The target is a DUF4291 domain-containing protein, a member of a family named for a domain of unknown function. Its site spans helices, strands and loops, with a hydrophobic patch bordered by charged side chains.

Target sequence: MTVSSKPQVSLKTITAVEPYAEQAARWPQKGQHILAHYDEETITVYQAFKPSIAEYAVQNQQFGGDFKMTRMSWIKPNFCWMQYRSGWNTKYHQERTLAIRIPRLAFDTILSHAAHSTRFAGQEVRKKEDVQVRLQWDPDHLPTLPPTRAEHRRAIQLGLRDDILRKFATEWIVSIEDITDFVVEMRTRIEQGDSADLWTPSERVYVPADETIRQRIGLSSEVA

The starting design, a 90-residue minibinder: MSRRIIEIFYEIFERLFGRHFGRNGKYARRIFRVVFRLFLDENGGDLNEEAFLRAMKVFYRLLKRSFPKKVDKLEKEARPYVRKLLRERR

Predicted structure:
Amino acid sequence: MTVSSKPQVSLKTITAVEPYAEQAARWPQKGQHILAHYDEETITVYQAFKPSIAEYAVQNQQFGGDFKMTRMSWIKPNFCWMQYRSGWNTKYHQERTLAIRIPRLAFDTILSHAAHSTRFAGQEVRKKEDVQVRLQWDPDHLPTLPPTRAEHRRAIQLGLRDDILRKFATEWIVSIEDITDFVVEMRTRIEQGDSADLWTPSERVYVPADETIRQRIGLSSEVA
Amino acid sequence: MSRRIIEIFYEIFERLFGRHFGRNGKYARRIFRVVFRLFLDENGGDLNEEAFLRAMKVFYRLLKRSFPKKVDKLEKEARPYVRKLLRERR
């Protein structure tokens, strides 16, 4: 007898979950691709914070309080990459995961301002104050404890500051939800050796419509 | 379109929101502000008819995820006002 262990998800920011193994088998196996939970109009990104920041953000549906608008703040559209960085909410000052739903147009605006963290070949180093969005392509990670790199797949993260950060934090948010209970439930399954019963937000490749943005951020071609 | 037109639409939707959304009016108003601020910024502080209609579609789709029946009613009630405004701009 097979018993479903699908977690109940009733969230505005995450509308579907799938078994990790099933969806991961469909993703590109290598390269720089944006894996995200999105629909026609919105995309979800993640951040992890200490409780006081997370509680303010959920209550007010924007950032404020202890949130430092004067420091670069990083967002990730990939759930497992976020959880690698937060240690599935076990790391100091990353005890809460926020799912943050914004318009796709806002996300594409963020991408249009992106500069790579490492110097792009043939370009001079840009002045620090001129860069509002820093982009990194990092190794993606499998949902294991201890973490294991996905050998050939890259995940994006975006560092926001100045006017872009202000707009993200106070103008562009459709909804913010604290998904830590979901993260902890999934972490428990990994710890108990039930990684085959791991469910994560449904993610698929996100491709910005604007070709200039696609080239700027270095998206890989699909593998034939 | 100018920012003034957006302000007129905001006033119309504020009235309709009170009738249709009750306590959820704050959410509807936030979605309206998010969408229209974003579209105004992307279009240099002004919306032509095409950009305005696109913003309206995004606004309705975002609300429909939470309130499909209320959004259908809101869209129907708002339609004559939108049509009138667009005619006056020709």
């Amino acid at each position: 007898m097979t018993v479903s262990s699908k977690p109940q998800v009733s969230l505005k920011t995450i509308t579907a979950v799938e078994p990790y193994a099933e969806q991961a088998a469909r993703w590109p196996q290598k390269g720089q691709h944006i894996l995200a939970h999105y629909d026609e109009e919105t995309i979800t990104v993640y951040q992890a914070f200490k409780p006081s920041i997370a509680e303010y953000a959920v209550q007010n549906q924007q950032f404020g309080g202890d949130f430092k608008m004067t420091r670069m703040s990083w967002i990730k559209p990939n759930f497992c990459w976020m959880q690698y960085r937060s240690g599935w909410n076990t790391k100091y000052h990353q005890e809460r995961t926020l799912a943050i739903r914004i318009p796709r147009l806002a996300f594409d605006t963020i991408l249009s301002h992106a500069a790579h963290s490492t110097r792009f070949a043939g370009q001079e180093v840009r002045k620090k104050e001129d860069v509002q969005v820093r982009l990194q392509w990092d190794p993606d990670h499998l949902p294991t404890l201890p973490p294991t790199r996905a050998e050939h797949r890259r995940a994006i993260q975006l560092g926001l500051r100045d006017d872009i950060l202000r707009k993200f934090a106070t103008e562009w948010i459709v909804s913010i939800e604290d998904i830590t209970d979901f993260v902890v439930e999934m972490r428990t399954r990994i710890e108990q050796g039930d990684s085959a019963d791991l469910w994560t937000p449904s993610e698929r490749v996100y491709v910005p419509a604007d070709e200039t943005i696609r080239q700027r951020i270095g998206l890989s071609s699909e593998v034939a | 379109m100018s920012r003034r037109i957006i302000e007129i639409f905001y006033e119309i939707f504020e009235r309709l929101f009170g009738r249709h959304f009750g306590r959820n009016g704050k959410y509807a108003r936030r979605i309206f502000r998010v969408v229209f601020r974003l579209f105004l910024d992307e279009n240099g502080g002004d919306l032509n008819e095409e950009a305005f209609l696109r913003a309206m579609k995004v606004f309705y789709r975002l609300l429909k995820r939470s309130f499909p029946k209320k959004v259908d009613k809101l869209e129907k009630e708002a339609r004559p006002y939108v049509r009138k405004l667009l005619r006056e701009r020709r």

All structures and outcomes described here were computed, and none was measured.

At the start, the binder's second helix lay across target Pro103, Leu105, Ala106, Trp172 and Val174. Its third helix faced an acidic stretch, target Asp39, Glu40 and Glu41. Mutations always refer to the binder, and each design was built on, and compared with, the best design so far.

The first design carried Leu38Val/Asp41Arg. Leu38 had rested against target Pro103, Ala106 and Trp172, while Asp41 formed a salt bridge with target Lys167 but lay near target Glu171. Predicted affinity decreased sharply, and no reliable binding position emerged. Shorter valine may have underfilled the patch, or arginine may have been repelled by Lys167.

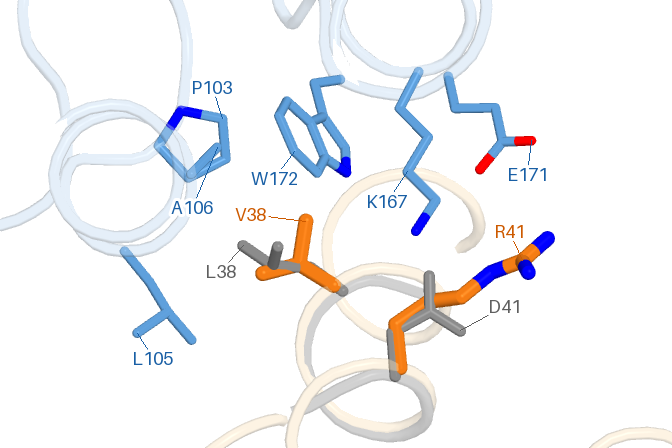
Leu38Val/Asp41Arg near target Pro103, Lys167, Glu171 and Trp172, with old side chains gray, new ones orange and target residues blue. Only one of the repeated predictions is pictured each time, with dashes for its possible hydrogen bonds; the text follows the consensus of the predictions, so the two can differ.

Next came Tyr27Phe/Arg65Ala. Tyr27 had only grazed target Val174, whereas Arg65 paired with target Asp39, close to the like charge of target Arg101. This design was expected to be a much weaker binder and could not be placed with confidence. Losing the salt bridge seemed a likelier cause than losing a peripheral hydroxyl.

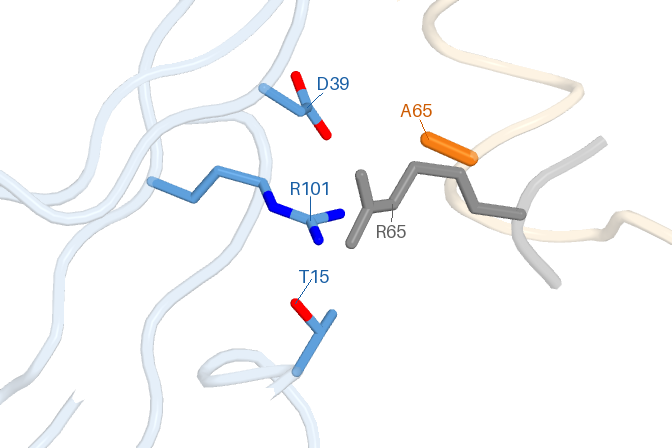
Arg65Ala with target Thr15, Asp39 and Arg101.

Arg65Met/Ser66His changed the same arginine and a neighbor that had no lasting target contact. The pair underperformed badly in silico, leaving the binding mode uncertain. Methionine is long but uncharged, so length alone may not serve beside target Asp39, although the histidine could also have contributed.

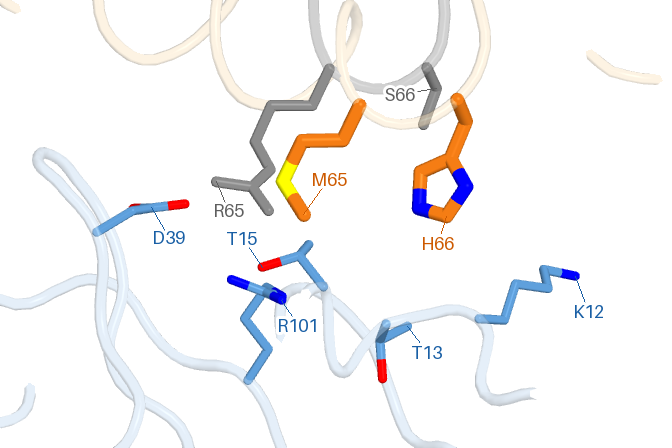
Arg65Met/Ser66His with target Lys12, Asp39 and Arg101.

Leu38Val/Phe39Asn/Arg65Glu altered the leucine on the hydrophobic patch, a phenylalanine lying against target Leu105, and the partner of target Asp39. The combination was predicted to be strongly deleterious. Val38 still reached the patch and binder Tyr27 gained contact with target Lys12, but Asn39 scarcely met Leu105. Glu65 bridged to target Arg101 while sitting close to Asp39. Reduced hydrophobic cover and acid-to-acid repulsion may have outweighed the new contacts.

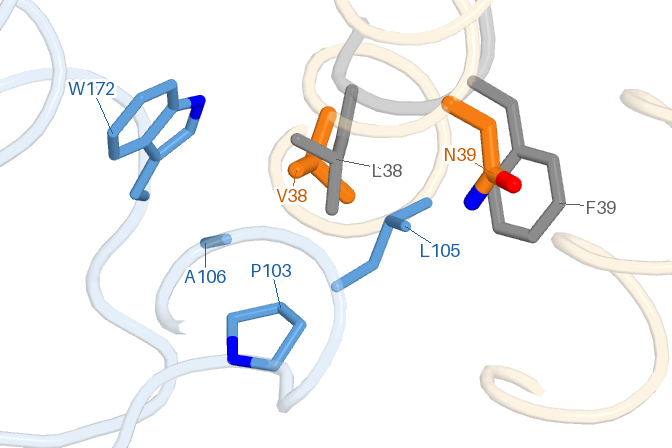
Leu38Val/Phe39Asn with target Pro103, Leu105, Ala106 and Trp172.

In Arg30Glu/Arg61Tyr, two arginines were replaced. Arg30 had touched target Gln61 and hydrogen-bonded to the backbone of target Val174, and Arg61 had formed salt bridges with target Glu40 and Glu41. Predicted affinity fell steeply, with no dependable placement. Glutamate cannot donate a hydrogen bond to a backbone carbonyl, which offered one explanation.

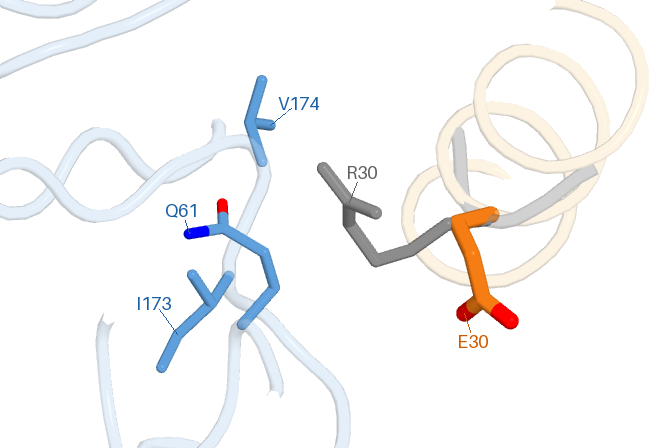
Arg30Glu, overlaid on the earlier design's pose, with target Gln61, Ile173 and Val174.

Arg30Gln/Glu42Gln/Ser66Tyr revisited the backbone-binding Arg30 and the non-contacting Ser66. It also changed Glu42, which touched target Leu105 and hydrogen-bonded to target Thr109. A far weaker binder was expected, and its position was unresolved. Glutamine can donate hydrogen bonds, but may have lacked the reach or charge needed at position 30. The other mutations could not be excluded as causes.

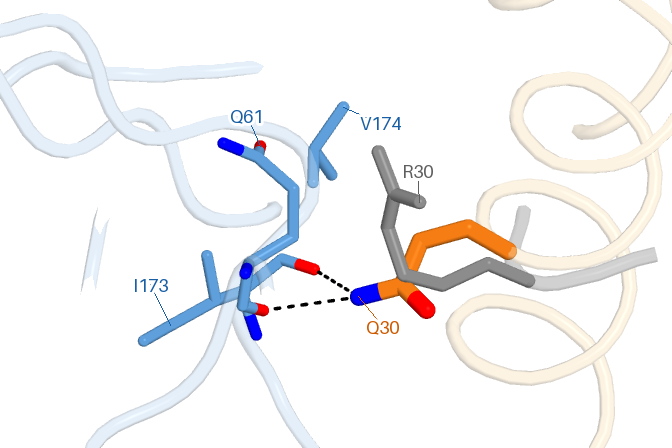
Arg30Gln with target Gln61, Ile173 and Val174.

Val58Asn/Arg61Thr/Leu62Ser replaced three residues of the third helix that all leaned on target Glu41. This design greatly underperformed in silico and yielded no trustworthy complex. Small polar side chains probably removed nonpolar packing, and they may also have destabilized the helix.

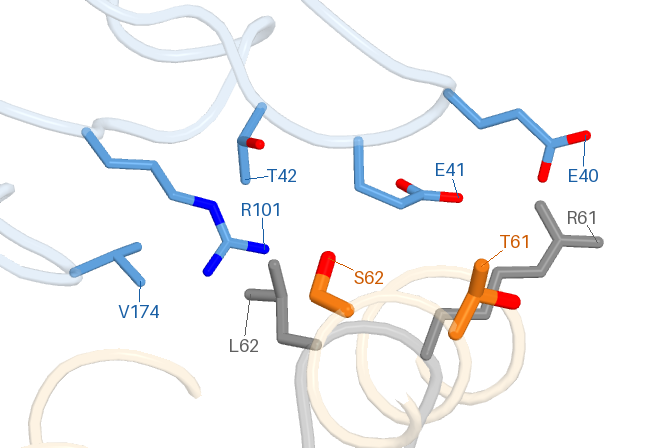
Arg61Thr/Leu62Ser, overlaid on the earlier design's pose, with target Glu40, Glu41, Thr42 and Val174.

Phe39Asp/Glu42Ser/Arg61Pro changed two residues touching target Leu105, along with the arginine paired with target Glu40 and Glu41. The set was predicted to be highly deleterious, and the binder found no convincing position. Aspartate is a poor partner for leucine and proline disrupts helices, so either could have been responsible.

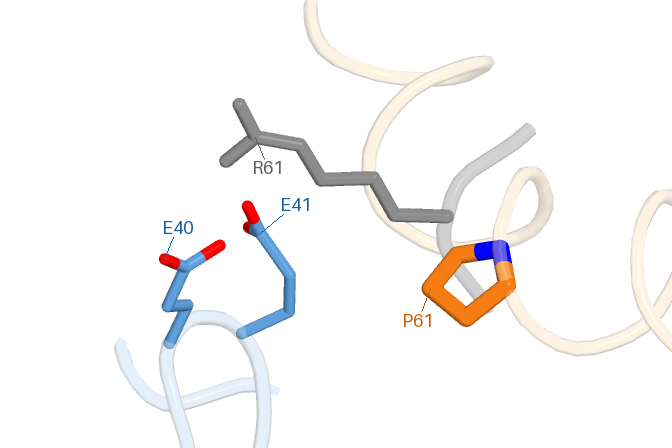
Arg61Pro, overlaid on the earlier design's pose, with target Glu40 and Glu41.

Asp41Gln/Arg61Gly removed the acid lying between target Lys167 and Glu171, and the arginine bridging to target Glu40 and Glu41. Predicted affinity increased, and both mutations were carried forward. Gln41 lay against Lys167 and hydrogen-bonded to Glu171, plausibly turning a repulsion into an attraction. Gly61 made almost no contact, but binder Arg65 gained a salt bridge with target Glu41 and a hydrogen bond to target Thr42. Binder Arg30 also reached the backbone of target Ile173. Arg61's salt bridges thus appeared dispensable here, so their loss need not explain the earlier setbacks.

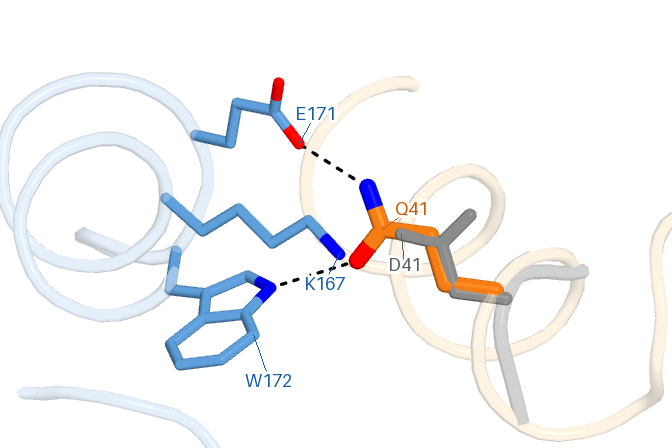
Asp41Gln with target Lys167, Glu171 and Trp172.

Arg30Lys/Phe39Tyr followed. Arg30 now touched target Gln61 and bonded to the backbone of target Ile173 and Val174, while Phe39 lay on target Leu105. The pair outperformed its parent in silico and became the best design so far. Lys30 hydrogen-bonded to the backbone of Gln61 and Ile173, Tyr39 kept the Leu105 contact, and binder Arg65 lost its bond to target Thr42. Lysine's compact charged tip may have fitted the backbone carbonyls better, though the tyrosine's share was unknown.

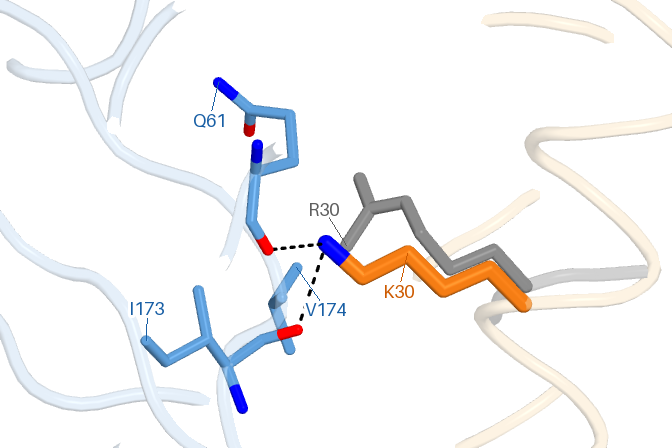
Arg30Lys with target Gln61, Ile173 and Val174.

Glu42Lys/Val58Tyr changed the glutamate contacting target Leu105 and Thr109, and the valine against target Glu41. Predicted affinity dropped a long way, and the docking became uncertain. Lysine may have been a poor partner for Thr109, or the much larger tyrosine may have been hard to accommodate.

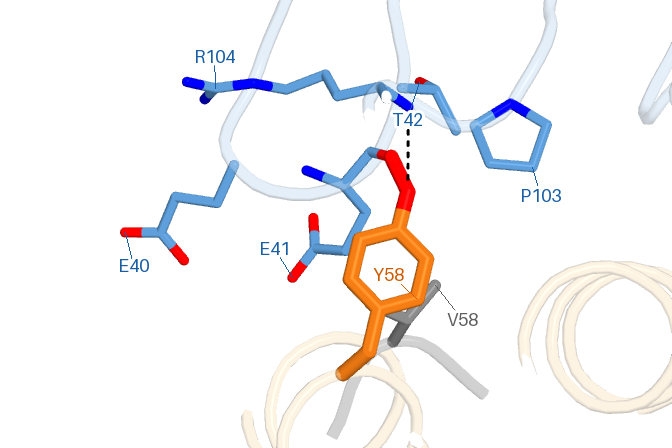
Val58Tyr with target Glu41, Pro103 and Arg104.

Lys30Leu/Gly61Ser replaced the lysine bonded to the backbone of target Gln61 and Ile173, and a glycine that just brushed target Glu41. The result was expected to be a much weaker binder, with no settled position. Leucine's side chain cannot form hydrogen bonds. Like the glutamate and glutamine designs, this suggested that position 30 favored a long, positively charged donor.

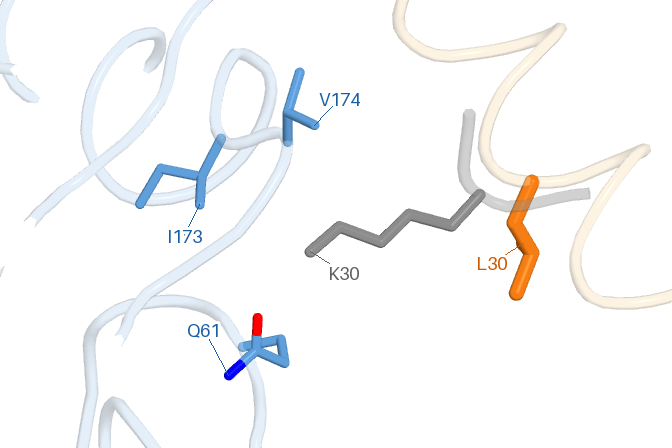
Lys30Leu, overlaid on the earlier design's pose, with target Gln61, Ile173 and Val174.

Glu42Lys/Val58Tyr/Leu62Ile repeated the earlier pair, at the contacts with target Leu105, Thr109 and Glu41, and also changed Leu62, which touched target Glu41 and Val174. It underperformed the best design so far in silico, though less severely than the pair alone. Lys42 hardly reached Thr109. Tyr58 lay against target Glu41, Pro103 and Leu105 and hydrogen-bonded to the backbone of Glu41, Arg104 and Leu105. Ile62 added contact with target Thr42, and binder Arg65 met target Arg101. As the only difference from the pair, isoleucine appeared to help in this background, while tyrosine's new contacts did not ensure a net gain.

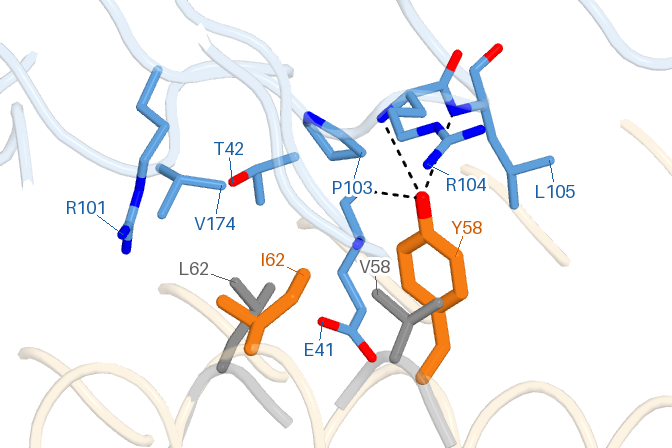
Val58Tyr/Leu62Ile with target Glu41, Thr42, Pro103, Leu105 and Val174.

Glu42His/Leu62Ile/Lys84Ala changed the glutamate at target Leu105 and Thr109, the leucine at target Glu41 and Val174, and a fourth-helix lysine without steady target contact. The combination was predicted to be beneficial and was kept. His42 retained Leu105 but gave up Thr109, so that hydrogen bond seemed nonessential. Ile62 again reached target Thr42, and Ala84 stayed clear of the target. Binder Arg65 now hydrogen-bonded to the backbone of target Lys12 and lay against target Thr15 and Arg101. Branched isoleucine may have seated the third helix better, although this design did not separate the three effects.

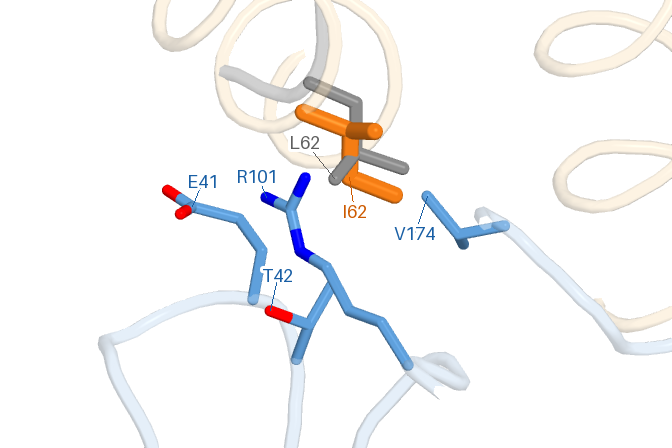
Leu62Ile with target Glu41, Thr42, Arg101 and Val174.

Phe13Val/Lys26Pro/Phe36Val altered residues in the first and second helices, none in steady contact with the target. Predicted affinity decreased, and the mutations were dropped. The new residues made no stable target contacts either, so the interface did not explain the loss. Smaller hydrophobic side chains and a helical proline may have disturbed the binder's own fold.

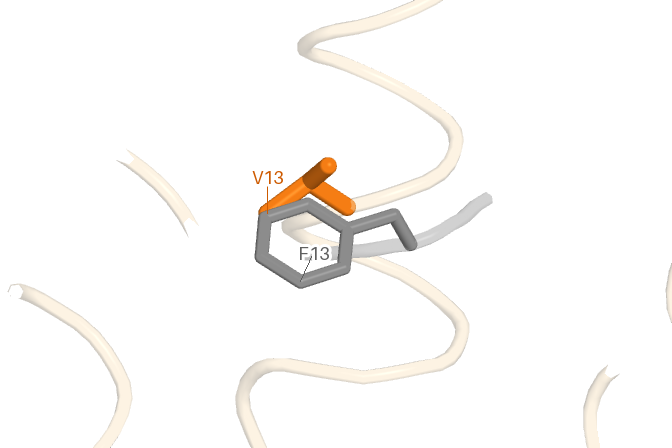
Phe13Val, with no target residue near enough to be drawn.

The best design overall carried Arg30Lys/Phe39Tyr/Asp41Gln/Glu42His/Arg61Gly/Leu62Ile/Lys84Ala. It was expected to be a much stronger binder than the starting design, and its interface was predicted with confidence.

Final sequence: MSRRIIEIFYEIFERLFGRHFGRNGKYARKIFRVVFRLYLQHNGGDLNEEAFLRAMKVFYGILKRSFPKKVDKLEKEARPYVRALLRERR

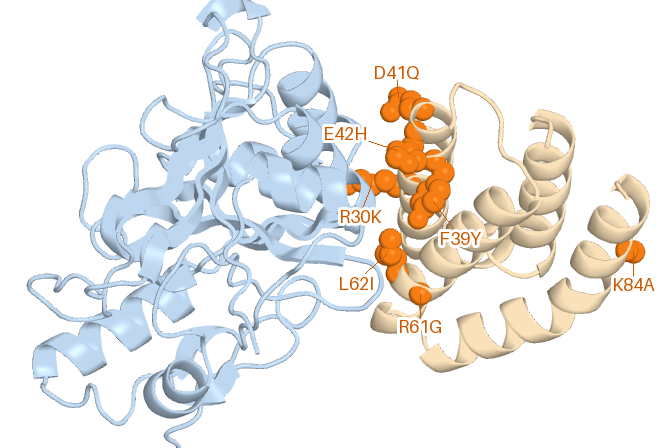
The final complex, with the target pale blue, the binder pale orange and side chains differing from the start as orange spheres.

Because mutations always came in groups, most lessons remained inferences. The predictions favored a hydrophobic center, with binder Ile31, Val34 and Leu38 covering target Val174, Pro103, Ala106 and Trp172, and aromatic rings at binder positions 39 and 42 against target Leu105. On the third helix they favored compact, branched side chains: Val58 against target Glu41, and Ile62 against target Glu41, Thr42 and Val174.

Around that center, they favored lysine at binder position 30 for the backbone of target Gln61 and Ile173, neutral glutamine at 41 beside target Glu171, and arginine at 65 for target Asp39. Position 61 could do without a side chain. They disfavored designs that removed the positive charge at 30 or 65, shortened Leu38, put small polar residues at 39, 58 or 62, combined Lys42 with Tyr58, or introduced proline into a helix.